# Editing an antibody Fv against a cold shock domain-containing protein

The target is a cold shock domain-containing protein from Gammaproteobacteria.

Target sequence: MLTAVLLTSTTSAPADDEDEDEETAEYDSDDFEEGTVKWFNTKKGYGFITRDQGDDIFVHFRNIKGQGRRSLNDGQKVTYVVIEGDKGLQADHVSPLG

Starting Fv, with heavy (HC) and light (LC) chains each numbered sequentially: VH: QITLKESGPTLVKPTQTLTLTCTFSNFSLTSRFARLSWIRQPPGKALEWLALINSDDEKYNNPSLKSRLTVTKDTSKNQVVLTMTNMDPVDTATYYCARLAPLGPVKYWGQGTLVTVSS VL: DIQMTQSPSSLSTSVGDRVTITCRASQGSSAYFAWYQQKPGKAPKLLIYEAKHLHSGVASRFSGSGSGTDFTFTISSLQPEDVATYFCQQRYGNHLTFGQGTKLEIK

This is the structural model for those sequences.
């Protein structure tokens, strides 16, 4: 007598507000660039990233992945997407490289 | 790797409606700032932009053709569809679907499909 | 709408020569300006974006420059595999405009 064990495990992942905020795949992986933080002023909440091809690009703390008031360290390697902002080009979806 | 493939008729008669489908692989049409476009090239001539659909589903048609063009997106099939009415022999061209980078250069092109409009 | 004027329409030159192609756009900015290479029977290939940034995998002999309304594409030393048609492209708002192309040949 053959007994088939059918594994019907349908696990709906619970929605976690923190996980959803950190897990939004807003951009395609091919849209990301790499660069190095030139400076970031934690008090003012903005700074600049030097793109690998030499241009500097603006970054605001709202565009850094994570929660609350986020910051970056000078010289930190990052990935980001270049988007059009209200005052020109800016980095979005900024996160540590590695 | 993202790939795009155009499919549809290669021969249509004047006055007929052309329907072309672009199928995406390794790319979700729900990605933010995904801009998708149709572009054509008559044999030996320049590229001509036809239409663009943004990630928020806003659609933009080339003004010179806008009443003839409809673009729709079917995220469940991962497809974008171009409909072009009242075809004419001057519409004979290679039709490309395209995926744009967020700032607007075309990063990925389909291989193109030649559509010939003749009696 | 944006008008794009690309020159020359065709160019015949020798291997090793410097090639220069220009585009003038009636409006726009370098942030939305690109250059493409197209070989016969093939889709265009992105070479340069934001007027001066090389796309991944593109040879360093290709370069771009310009701002405002005037843009230049350069091949520093022409190679046999560079025989192709070259197009500029501008995005303004949600509209794309392409130059008419420059057919590049080797003497």
């Amino acid at each position: 007598m053959l007994t088939a064990v059918l594994l019907t495990s349908t696990t709906s992942a619970p929605a976690d507000d923190e996980d959803e905020d950190e897990e939004t795949a807003e951009y395609d992986s091919d849209d990301f660039e790499e660069g190095t933080v030139k400076w970031f002023n934690t008090k003012k909440g903005y700074g600049f990233i030097t793109r690998d091809q030499g241009d500097d690009i603006f970054v605001h703390f709202r565009n850094i992945k994570g929660q609350g008031r986020r910051s970056l360290n000078d010289g930190q390697k990052v990935t980001y997407v270049v988007i059009e902002g209200d005052k020109g080009l800016q980095a979005d979806h900024v996160s540590p490289l590695g | 790797q993202i790939t795009l493939k155009e499919s549809g008729p290669t021969l249509v008669k004047p006055t007929q409606t052309l329907t072309l489908t672009c199928t995406f692989s390794n790319f979700s049409l729900t990605s933010r700032f995904a801009r998708l476009s149709w572009i054509r090239q008559p044999p030996g001539k320049a590229l001509e932009w036809l239409a663009l659909i943004n990630s928020d589903d806003e659609k933009y048609n080339n003004p010179s053709l806008k009443s003839r063009l409809t673009v729709t997106k079917d995220t469940s099939k991962n497809q974008v569809v171009l409909t072009m009415t009242n075809m004419d022999p001057v519409d004979t061209a290679t039709y490309y679907c395209a995926r744009l980078a967020p700032l607007g250069p075309v990063k990925y092109w389909g291989q193109g499909t030649l559509v010939t409009v003749s009696s | 709408d944006i008008q794009m004027t690309q020159s020359p329409s065709s160019l015949s030159t020798s291997v090793g020569d410097r090639v220069t192609i220009t585009c003038r756009a009636s409006q726009g900015s370098s942030a939305y300006f690109a250059w493409y290479q197209q070989k016969p029977g093939k889709a265009p290939k992105l070479l340069i974006y934001e007027a001066k940034h090389l796309h991944s995998g593109v040879a360093s002999r290709f370069s771009g420059s310009g701002s405002g309304t005037d843009f230049t594409f350069t091949i520093s030393s022409l190679q046999p595999e560079d025989v192709a048609t070259y197009f500029c492209q501008q995005r303004y708002g949600n509209h794309l405009t392409f130059g008419q192309g420059t057919k590049l040949e080797i003497k």

All structures and binding effects here come from computation, not experiment.

## Step 1: HC F33G + L103F

HC F33G + L103F is predicted to bind more tightly than the start and becomes the baseline. In CDR-H1, glycine gives up nearly all the packing against target Y27. In CDR-H3, phenylalanine keeps target V82 and I83 but loses L89, which LC Y32 picks up. These contacts do not explain the gain, and neither edit can be credited alone.

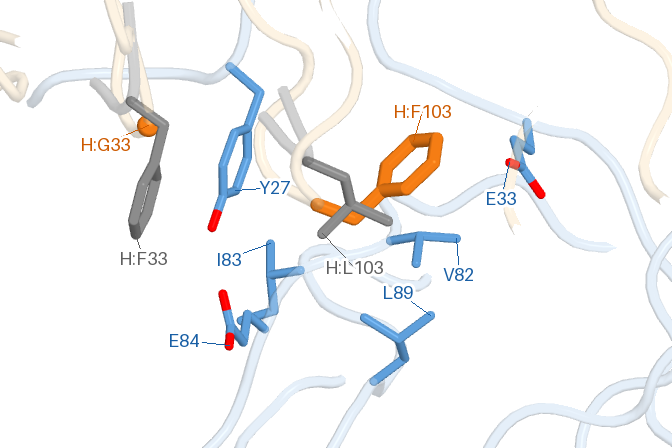
HC F33G + L103F near target Y27, V82, I83 and L89, with old side chains gray, new ones orange and target residues blue. Dashes in these pictures mark polar contacts in a single prediction; a bond that most other predictions lack is treated as absent in the text.

## Step 2: HC K107D

HC K107D scores far below the baseline. The CDR-H3 lysine forms salt bridges with target D30 and D31 and hydrogen-bonds to the D30 backbone. Aspartate holds no lasting contact, and the Fv sits differently, probably because this acidic patch repels the new negative charge.

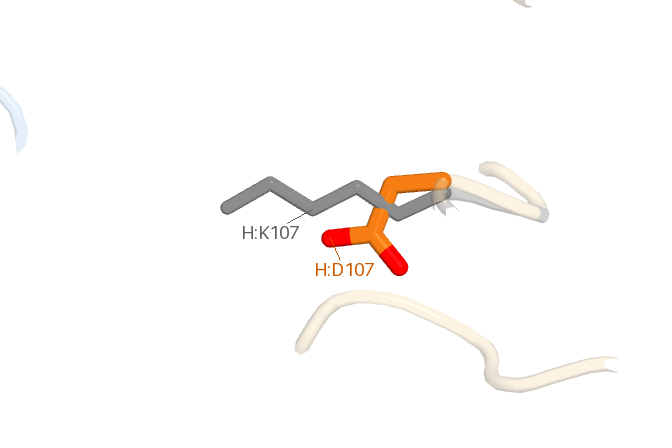
HC K107D, with the old binder superimposed on the new pose and no target residue near enough to draw.

## Step 3: HC R99V

With HC R99V, the design ranks worse. Valine cannot replace the salt bridge from this CDR-H3 arginine to target D31, and HC K107 also lets go of target D30. New polar contacts with target D28 apparently fail to compensate.

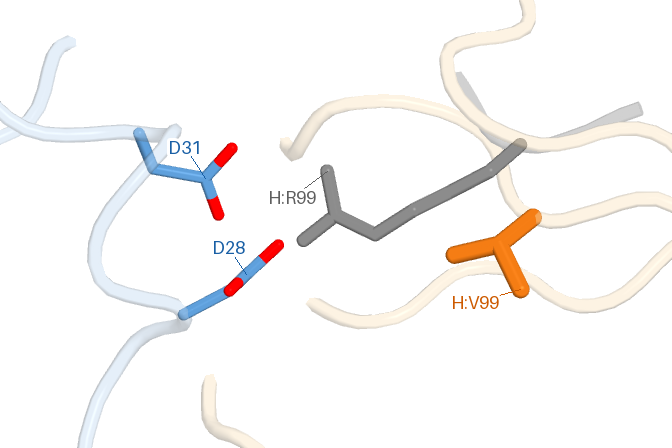
HC R99V beside target D28 and D31.

## Step 4: HC P102R

HC P102R is predicted to be tolerated, with no real gain, so the baseline stands. The CDR-H3 proline rests against target D31 and V81, and arginine extends this to Y27. It forms no salt bridge, however, and losses elsewhere, including the HC K107 hydrogen bond to target D30, may cancel the extra packing.

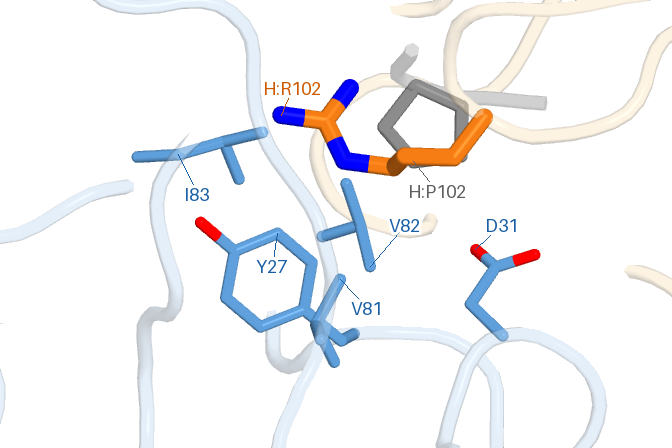
HC P102R among target Y27, D31 and V81.

## Step 5: LC Y32F

LC Y32F ranks level with the baseline and is not kept. The CDR-L1 ring still lies against target E84 and L89, but without its hydroxyl it cannot hydrogen-bond to E84. The HC R35 salt bridge to that glutamate also disappears, so both bonds seem dispensable.

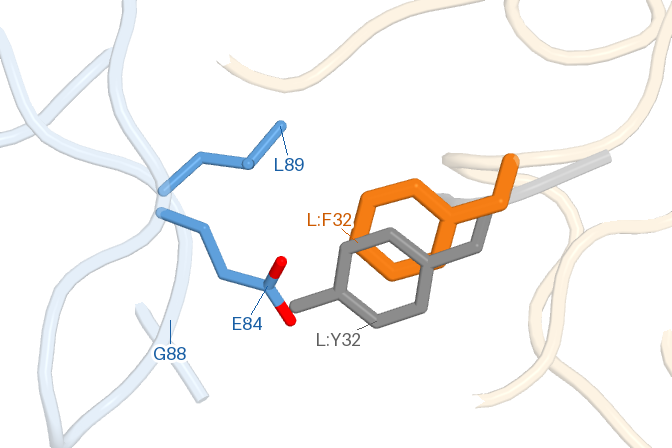
LC Y32F next to target E84 and L89.

## Step 6: LC Y32K + Y49N

The pair LC Y32K + Y49N scores about the same as the baseline and is set aside. Lysine trades the ring's packing and hydrogen bond for a salt bridge with target E84, possibly an even exchange. Framework residue LC Y49 only grazes target R51, so little contact is lost when asparagine falls out of reach.

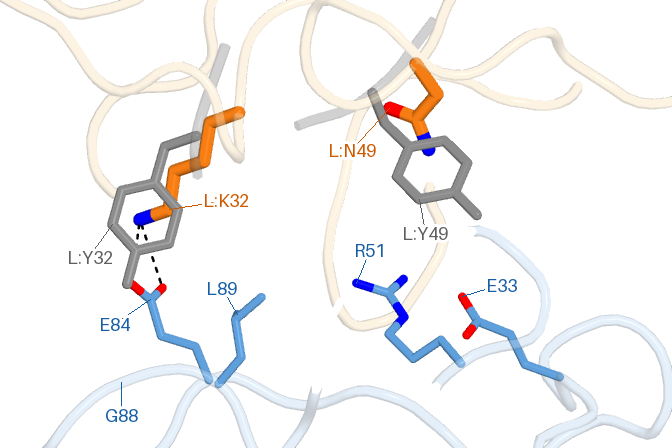
LC Y32K + Y49N with target R51, E84 and L89.

## Step 7: HC R32W

HC R32W is predicted to be severely damaging. In the baseline, this CDR-H1 arginine lies along target A25 and Y27, hydrogen-bonds to Y27, pairs backbone to backbone with E26 and forms a salt bridge with D92. The variant cannot be placed reliably, so its contacts are unknown. A rigid, neutral ring is presumably a poor substitute for a flexible chain with a charged tip.

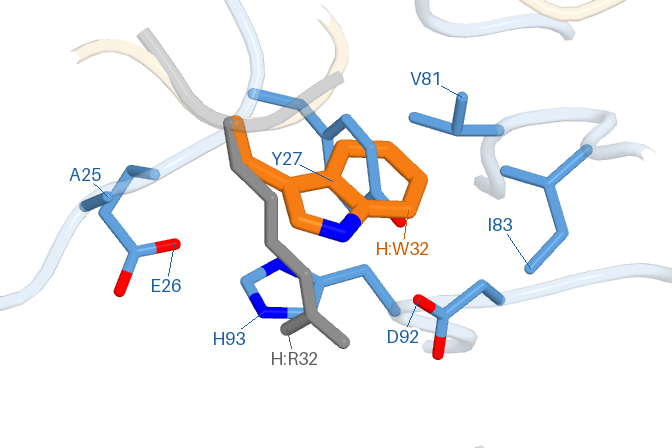
HC R32W overlaid on the earlier pose, near target A25, E26, Y27 and D92.

## Step 8: HC R35S

In silico, HC R35S performs much like the baseline, which stays in place. Serine gives up the salt bridge from CDR-H1 to target E84. That glutamate still has LC Y32 and LC R91 as partners, which may cushion the loss.

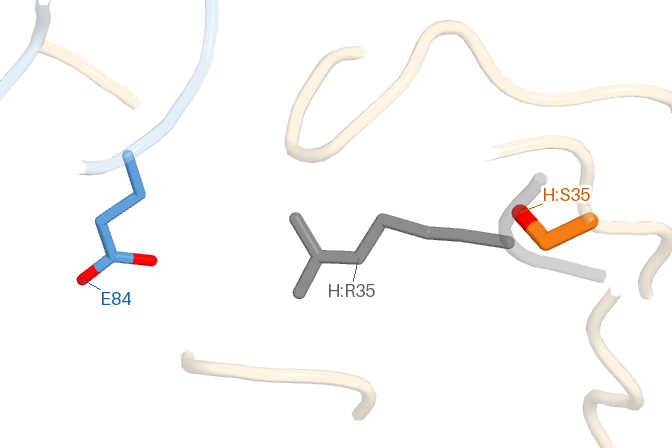
HC R35S and target E84.

## Step 9: LC H53Q + R91Y

LC H53Q + R91Y is predicted to be neutral and is not carried forward. In CDR-L2, glutamine sits against target Q53 as histidine does. In CDR-L3, tyrosine loses the salt bridge to target E84, and HC R35 loses its own. Charge pairing there again looks optional, although a new bridge from HC R99 to target D30 could mask a cost.

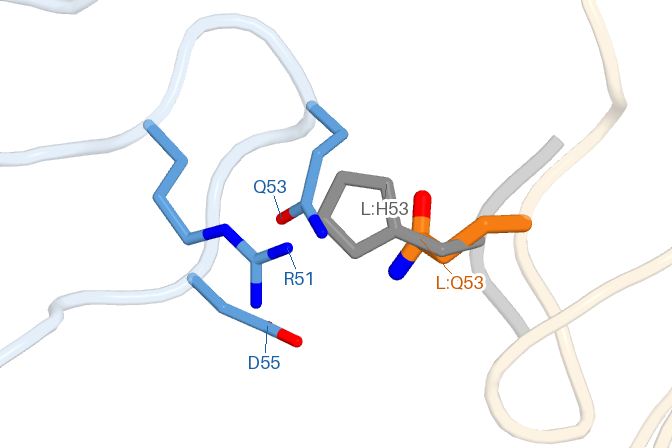
LC H53Q near target R51, Q53 and D55.

## Step 10: HC P102L

HC P102L outperforms the baseline in silico and replaces it. Leucine keeps the contacts with target D31 and V81 and adds Y27. Meanwhile, HC R99 gains a salt bridge to target D30, and LC H53 gains hydrogen bonds to target Q53 and D55. Arginine at HC 102 touches the same residues without benefit, which suggests that the aromatic and aliphatic surface here prefers a nonpolar partner.

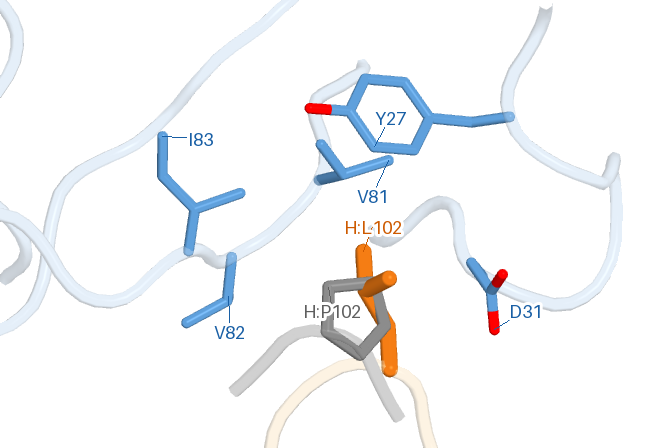
HC P102L among target Y27, D31 and V81.

## Step 11: HC R99N

HC R99N is predicted to bind far more weakly. Arginine now bridges target D30 and D31, whereas the asparagine variant yields no trustworthy arrangement of the complex. A short, neutral amide probably lacks both the reach and the charge for this site.

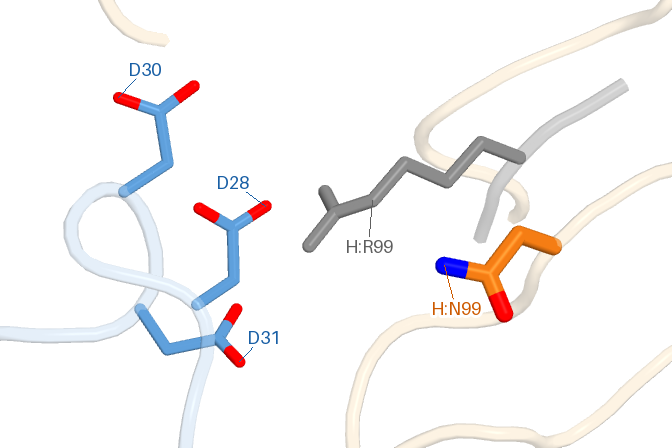
HC R99N beside target D28, D30 and D31.

## Step 12: LC H53L

LC H53L underperforms in silico. Leucine touches target Q53 and G54 but cannot make histidine's hydrogen bonds to Q53 and D55. Since glutamine is tolerated in the paired edit of step 9, this position appears to favor a polar side chain.

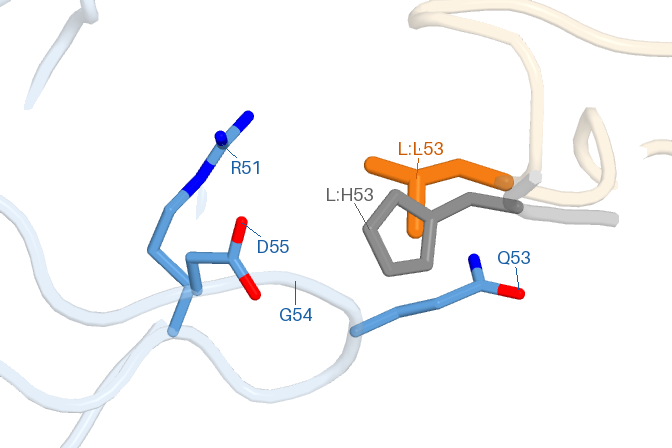
LC H53L with target Q53, G54 and D55.

## Step 13: HC F103L

HC F103L, which restores the starting residue, ranks better and becomes the baseline. Both side chains lie against target V82 and L89, so the contacts leave the difference unexplained. The result hints that HC F33G is the helpful part of step 1, though that edit is never tested alone.

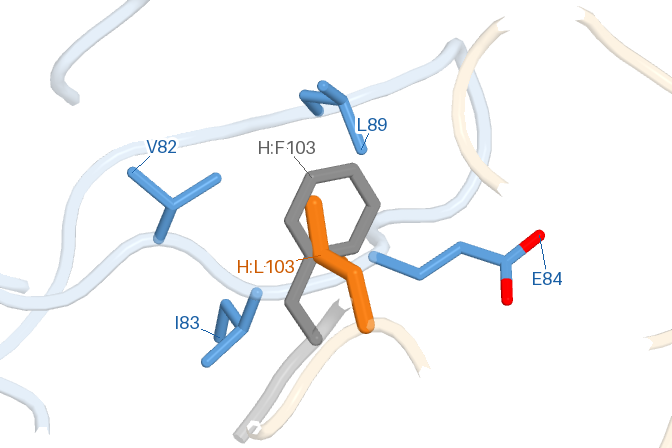
HC F103L against target V82 and L89.

## Step 14: HC R99S

With HC R99S, the design scores far below the baseline. Serine loses the salt bridge to target D31 and offers nothing in return, while framework residue HC I2 loses contact with target D30. Valine, asparagine and serine all rank worse here, pointing to the missing positive charge and reach as their shared problem.

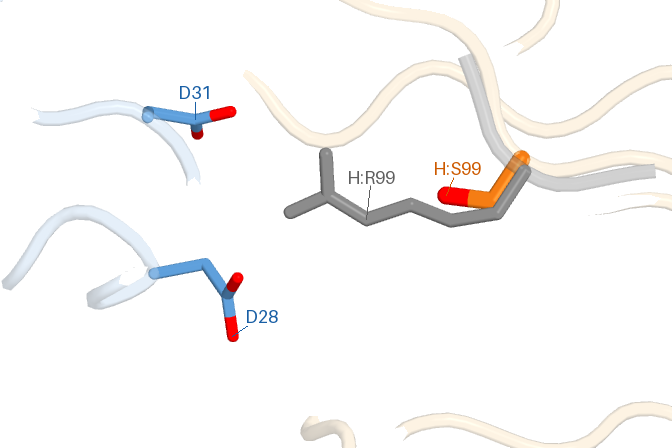
HC R99S beside target D28 and D31.

## Step 15: HC L102Y + L103I

HC L102Y + L103I ranks far worse. Tyrosine keeps target Y27 but exchanges D31 and V81 for I83. Isoleucine retains target V82 and L89 and also touches I83. The ring may be too bulky for leucine's niche, but the paired edit leaves open a cost from the β-branched isoleucine.

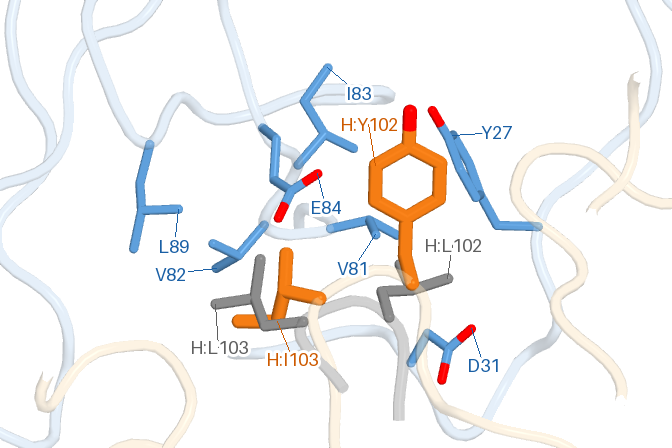
HC L102Y + L103I with target Y27, D31, V81, V82, I83 and L89.

## The final design and what the target wants

The best design is that of step 13. It differs from the start by HC F33G + P102L and is predicted to bind far more tightly.

Final sequence: VH: QITLKESGPTLVKPTQTLTLTCTFSNFSLTSRGARLSWIRQPPGKALEWLALINSDDEKYNNPSLKSRLTVTKDTSKNQVVLTMTNMDPVDTATYYCARLALLGPVKYWGQGTLVTVSS VL: DIQMTQSPSSLSTSVGDRVTITCRASQGSSAYFAWYQQKPGKAPKLLIYEAKHLHSGVASRFSGSGSGTDFTFTISSLQPEDVATYFCQQRYGNHLTFGQGTKLEIK

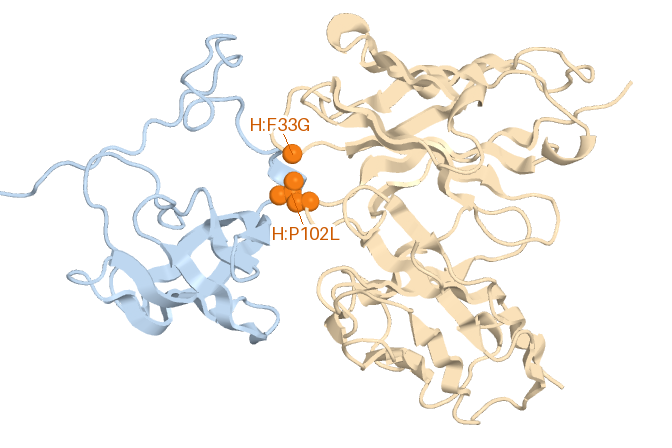
The final complex, with the target pale blue, the binder pale orange and side chains that differ from the start as orange spheres.

The predictions favor positive charge facing the target's aspartates: HC R99 and HC K107 at the helical D30 and D31, and HC R32 reaching D92 while lying along the A25 to Y27 loop. They also favor medium-sized aliphatic side chains in CDR-H3, with HC L102 against target Y27 and V81, and HC L103 against target V82 and L89. At LC 53, they prefer a residue able to hydrogen-bond to target Q53 and D55. The partners of target E84 are more forgiving.

The changes to avoid, by these predictions, are neutral replacements at HC 32 or HC 99, an acid at HC 107 and a purely nonpolar residue at LC 53. Aromatic rings at HC 102 and HC 103 also look less suitable than leucine, although the evidence at HC 102 comes only from a paired edit.